User: The target is an acyl carrier protein from Actinomycetes: MSEEQWSAAFREILIRHLPMAEAMVEPDAALAGLGLDSLGTVNLVLELEDSLGVSIPDELLVRETFLSAATLWTAVSGLLMEPGHT

The starting design is a 93-residue minibinder: SSLEELLKGLSKEEVEAIEEFVYSLFRDHLGILNPRDRFIIELVIEDLIRMVKEYKENGEEDIEELEKEFEEYAKKVLKRLLKLYRKEAKKQR

How does it sit on the target?

Model: It uses helices 3 and 4. On helix 3, binder F39 rests among target T41, L61, V62 and F66, while binder R36 and E46 form salt bridges with target E49 and R63. Helix 4 runs along target S38, L39, N43, L46 and D50. All structures and binding outcomes here are computed predictions, not measurements.

User: Is the binder's L84F mutant predicted to lose affinity?

Model: No, it gains predicted affinity and becomes the current lead. Like the leucine, the ring lies against target L46. Binder Y73 gains contacts with target L39, and binder R80 with target L46, so the benefit may come from how helix 4 settles.

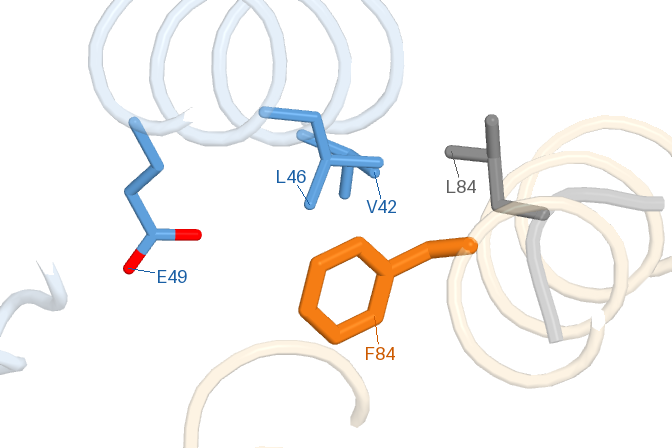
L84F, with the old side chain gray, the new one orange, and target V42, L46 and E49 blue. Throughout, dashed lines are the polar contacts of just the one model drawn; some don't hold up in repeat predictions, and the text doesn't count them.

User: Would Y73H/V77T be expected to bind more weakly than the current lead, or more strongly?

Model: More weakly, by prediction. Binder Y73 packs against target S38 and L39 and hydrogen-bonds to their backbone, whereas histidine only bonds to S38. Binder T77 merely grazes target L39, where valine sits snugly. Thinner packing may be responsible, but neither replacement is isolated.

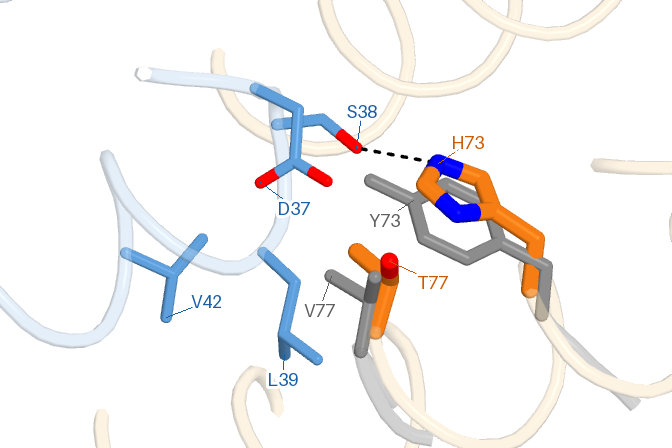
Y73H/V77T beside target D37, S38, L39 and V42.

User: If the binder carried V77T/K87R, would modelled binding get stronger?

Model: No, it is predicted to weaken greatly. In the current lead, binder V77 touches target L39 and binder K87 pairs with target D50. The mutant cannot be placed reliably, so its contacts are unknown.

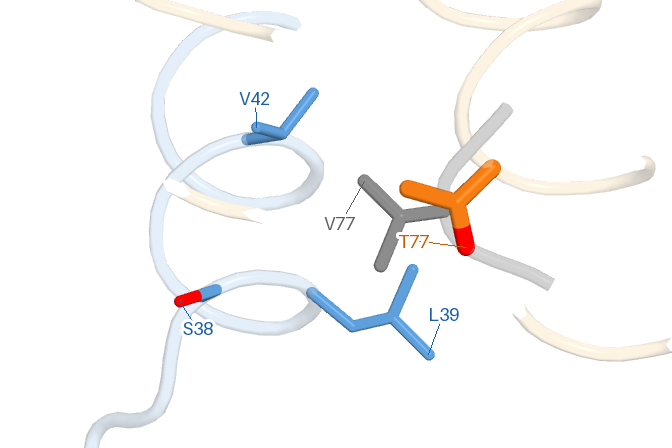
V77T with target S38, L39 and V42.

User: Tell me whether K87R alone leaves predicted binding better or worse.

Model: Far worse. Arginine keeps the charge that binder K87 offers target D50, yet no dependable binding position emerges. The replacement is enough to harm this lead, though the contacts don't say why.

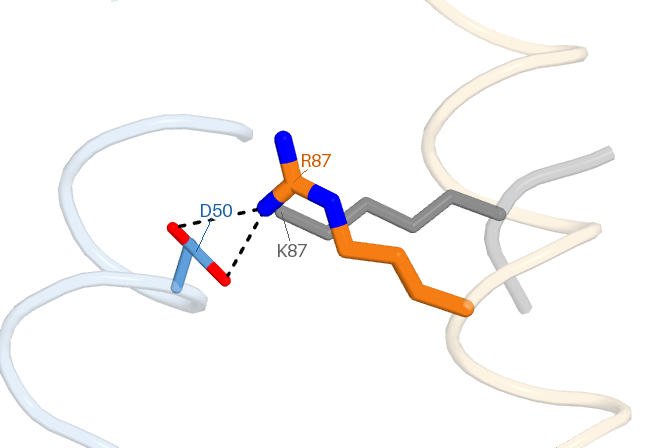
K87R and target D50.

User: Does R80A/F84L lose affinity in the predictions?

Model: No, it gains predicted affinity and becomes the current lead, with leucine restored at 84. Binder A80 gives up arginine's contacts with target N43 and L46 but keeps V42, while binder L84 reaches target V45 as well as L46. On helix 3, binder R36 switches its salt bridge from target E49 to D58. Smaller side chains may let the helices reseat, though neither replacement can take sole credit.

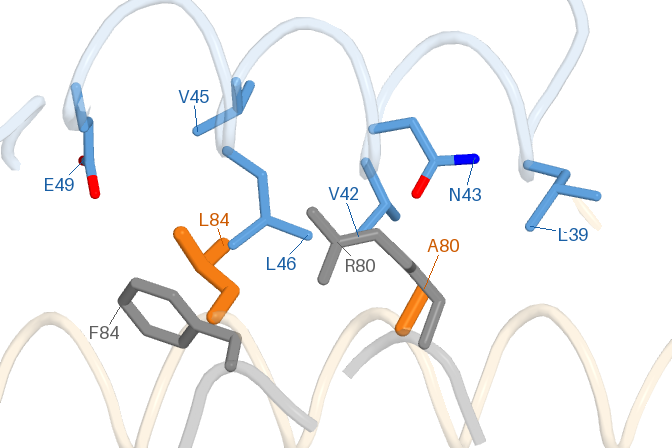
R80A/F84L facing target L39, V42, N43, V45, L46 and E49.

User: Would R36A/K91R be expected to bind more weakly or more strongly?

Model: More strongly, the predictions say, so both replacements carry forward. Binder A36 still lies against target D58 and L61, without arginine's salt bridge to D58 or its bond to the target I56 backbone. Binder R91 loses lysine's bond to the target E49 backbone and only brushes V54 and S55. These losses don't readily explain the gain.

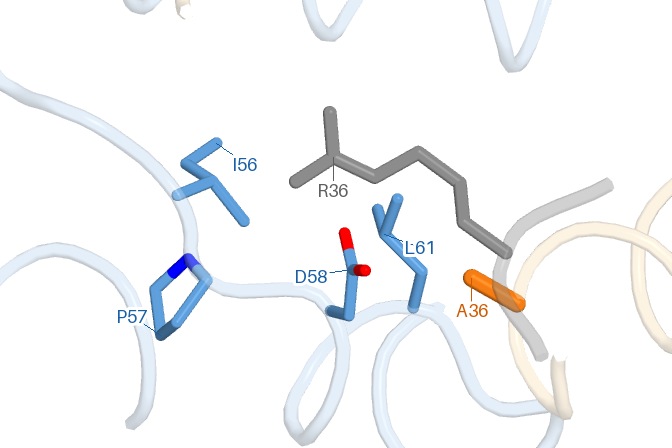
R36A near target I56, P57, D58 and L61.

User: With K76A/K87R, would computed binding get stronger?

Model: No, it is predicted to stay about the same, and the current lead stands. Binder A76 loses most of lysine's contact with target L39. Binder R87 keeps the bridge to target D50, adds one to E49 and engages L46. The effects may cancel, or both may be small.

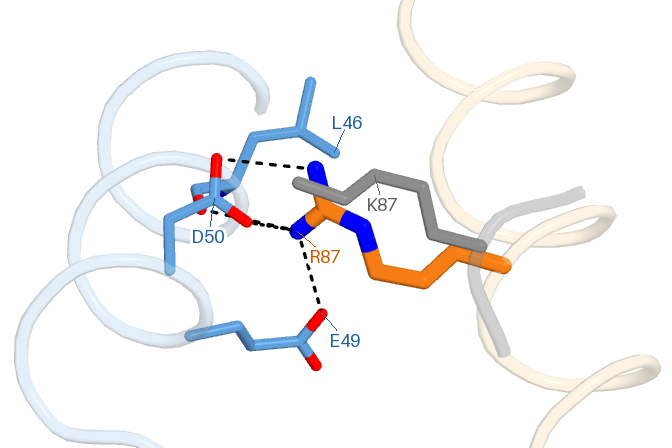
K87R alongside target L46, E49 and D50.

User: Tell me whether F39T makes predicted binding better or worse.

Model: Worse. Binder F39 spans target L61, V62, R63 and F66. Threonine hydrogen-bonds to the L61 backbone but no longer reaches R63 or F66, which suggests that a polar bond cannot make up for a ring covering this largely hydrophobic patch.

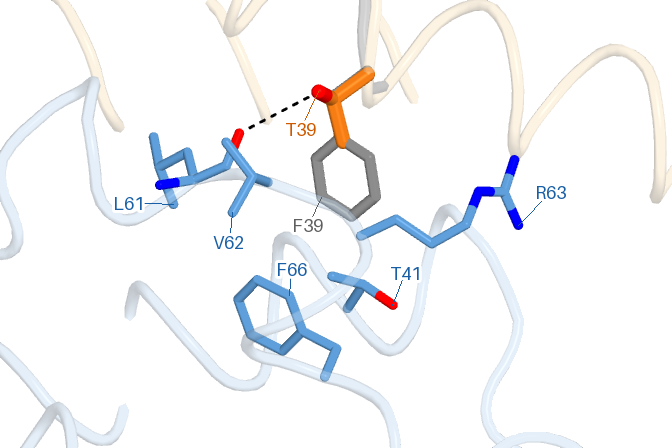
F39T among target T41, L61, V62, R63 and F66.

User: Is L43T/E46W predicted to lose affinity?

Model: Yes, the predicted loss is large. On helix 3, binder T43 keeps leucine's contact with target S38 but loses T41. Binder W46 hardly reaches target R63, with which glutamate forms a salt bridge. Lost packing, lost charge pairing or both could be the cause.

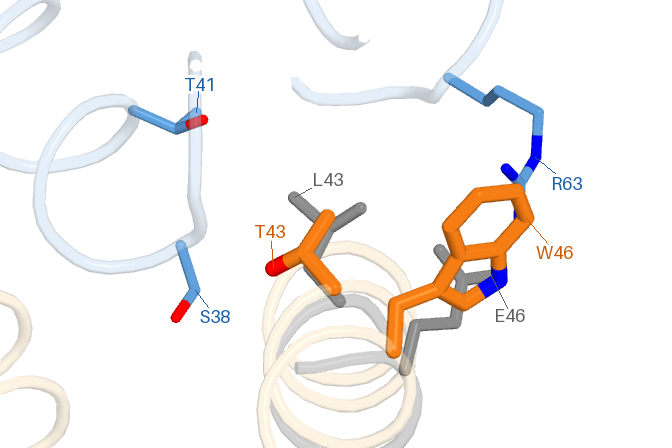
L43T/E46W with target S38, T41 and R63.

User: Would R38E/V77T be modelled as weaker than the current lead, or stronger?

Model: Probably neither; predicted binding is roughly equal. Binder position 38, on helix 3, has no lasting target contact with either charge. Binder T77 keeps valine's packing against target S38 and L39 and adds a hydrogen bond to S38. Neither replacement is kept.

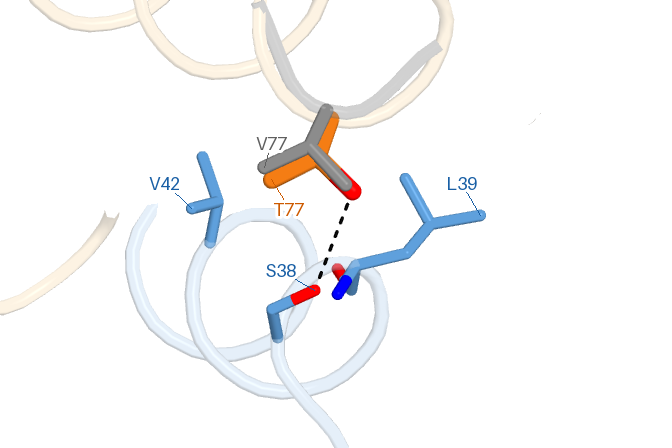
V77T next to target S38, L39 and V42.

User: If the binder carried only V77T, would predicted binding strengthen?

Model: No, it would stay about the same. Threonine, close to valine in shape, again preserves the packing and bonds to target S38. The cost of taking its hydroxyl out of water may offset that bond. Valine stays.

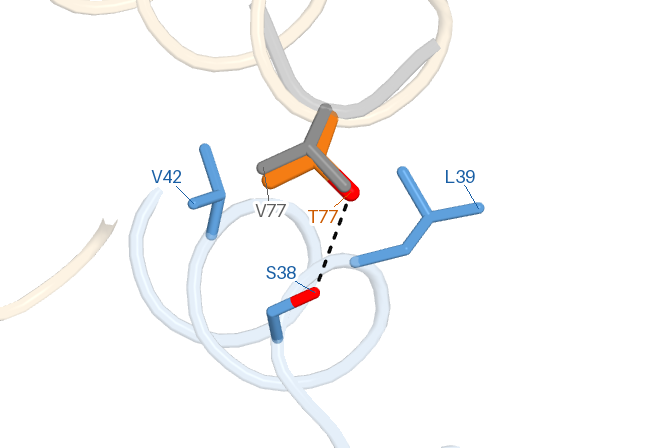
V77T opposite target S38, L39 and V42.

User: Tell me whether F39Y/R91K leaves modelled binding better or worse.

Model: Neither; the predictions look about equal, so the current lead holds. Binder Y39 covers target L61, V62, R63 and F66 as phenylalanine does, consistent with the ring being what matters. At binder position 91, either side chain just skims target V54 and S55.

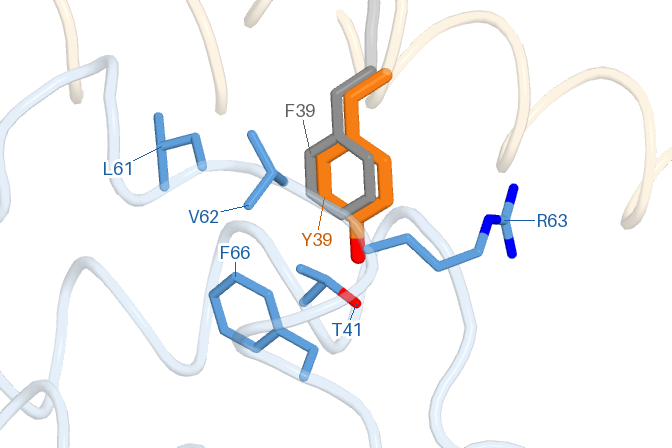
F39Y with target T41, L61, V62, R63 and F66.

User: Does K87R alone cost the current lead any predicted affinity?

Model: No, predicted affinity is preserved, though lysine stays. Beyond lysine's bridge to target D50, arginine pairs with E49, leans on L46 and bonds to its backbone, all without evident benefit. The same replacement badly harms the L84F design, so its effect appears to depend on the surrounding binder residues.

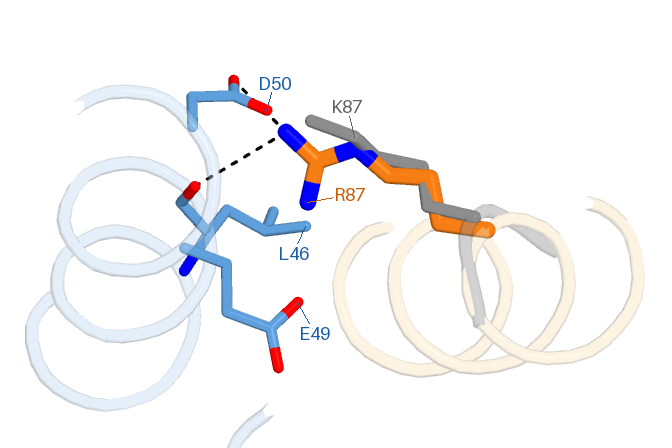
K87R near target L46, E49 and D50.

User: Would K87R/E88N be expected to bind more weakly or more strongly?

Model: Probably neither; it is computed to be roughly level and isn't adopted. On helix 4, binder E88 sits near the like charges of target E49 and D58, whereas neutral asparagine hydrogen-bonds to target S55. Binder R87 retains the bridge to target D50 and touches L46. The apparent repulsion may therefore cost little.

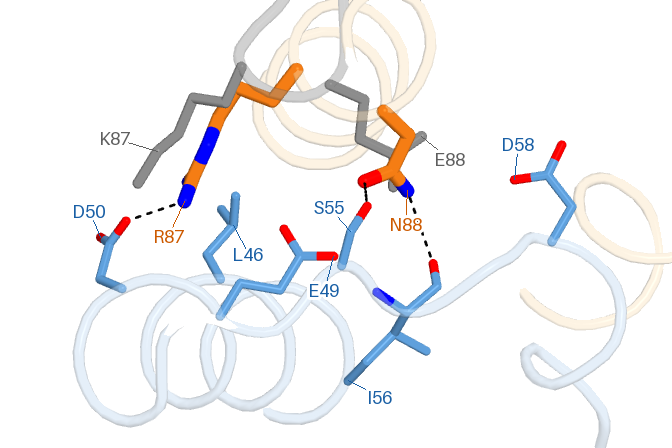
K87R/E88N amid target L46, E49, D50, S55, I56 and D58.

User: If the binder carried F39D/L84D, would modelled binding get stronger?

Model: No, it is predicted to weaken drastically, with no trustworthy arrangement of the complex. Binder F39 covers the patch around target L61, and binder L84 covers target V45 and L46. Aspartates would put charge against these greasy surfaces on an already acidic target, a plausible cause, though their separate effects are unknown.

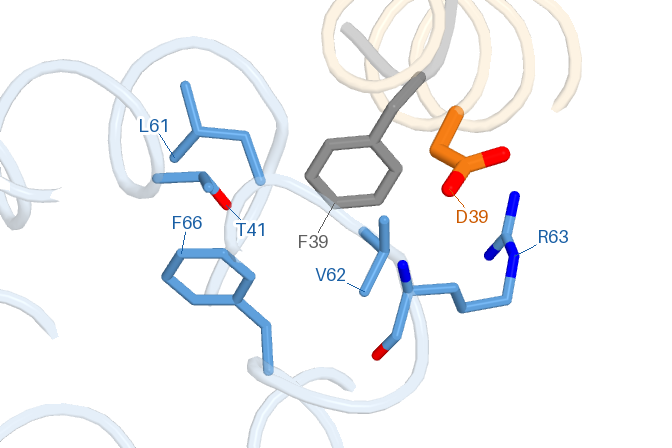
F39D, overlaid on the earlier design's pose, with target T41, L61, V62, R63 and F66.

User: Tell me whether V44F/K87R leaves predicted binding better or worse.

Model: Much worse. Binder position 44, on helix 3, scarcely meets target S38 with either side chain. Binder R87 bridges target E49 as well as D50, while binder V77 loses its packing against target S38. Since K87R alone is tolerated in this lead, suspicion falls on V44F or the combination. The bulky ring may disturb the binder's own packing.

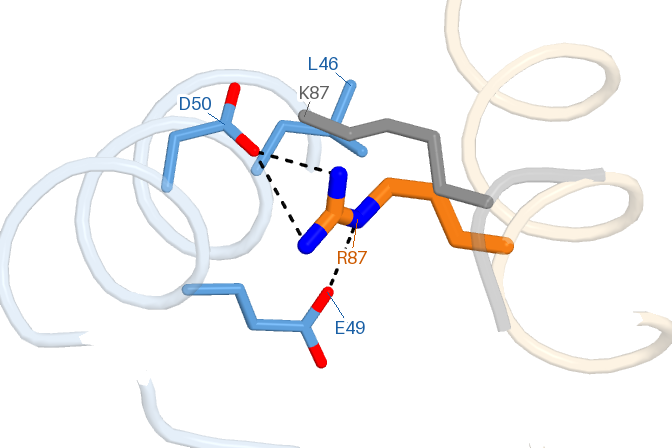
K87R facing target L46, E49 and D50.

User: Which design comes out best overall?

Model: The one carrying R36A/R80A/K91R relative to the start. It is predicted to bind far better than the starting design, with a confidently modelled interface: SSLEELLKGLSKEEVEAIEEFVYSLFRDHLGILNPADRFIIELVIEDLIRMVKEYKENGEEDIEELEKEFEEYAKKVLKALLKLYRKEAKRQR

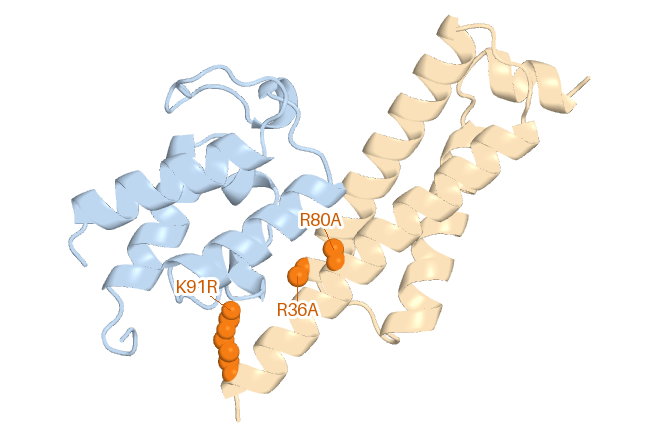
The whole final complex, with the target pale blue, the binder pale orange, and the R36A/R80A/K91R side chains as orange spheres.

User: What does this target want from a binder?

Model: The predictions favor hydrophobic coverage edged with polar contacts. On helix 3, that means an aromatic ring, phenylalanine or tyrosine, at binder position 39 over target L61, V62, R63 and F66. The best design also keeps binder L43 against target S38 and T41, binder E46 paired with target R63, and binder D47 bonded to target S38.

On helix 4, they favor binder Y73 and a valine-sized residue at 77 around target S38 and L39, a hydrophobic binder residue at 84 against target V45 and L46, and binder K87 beside target D50. Alanine suits binder positions 36 and 80, although each arrives with a second replacement.

They disfavor a small polar residue at binder position 39, aspartates at 39 and 84 together, and the pairs Y73H/V77T, L43T/E46W and V44F/K87R. Arginine at 87 is neutral at best. Extra hydrogen bonds and salt bridges bring no reliable predicted gain, so preserving the hydrophobic packing comes first.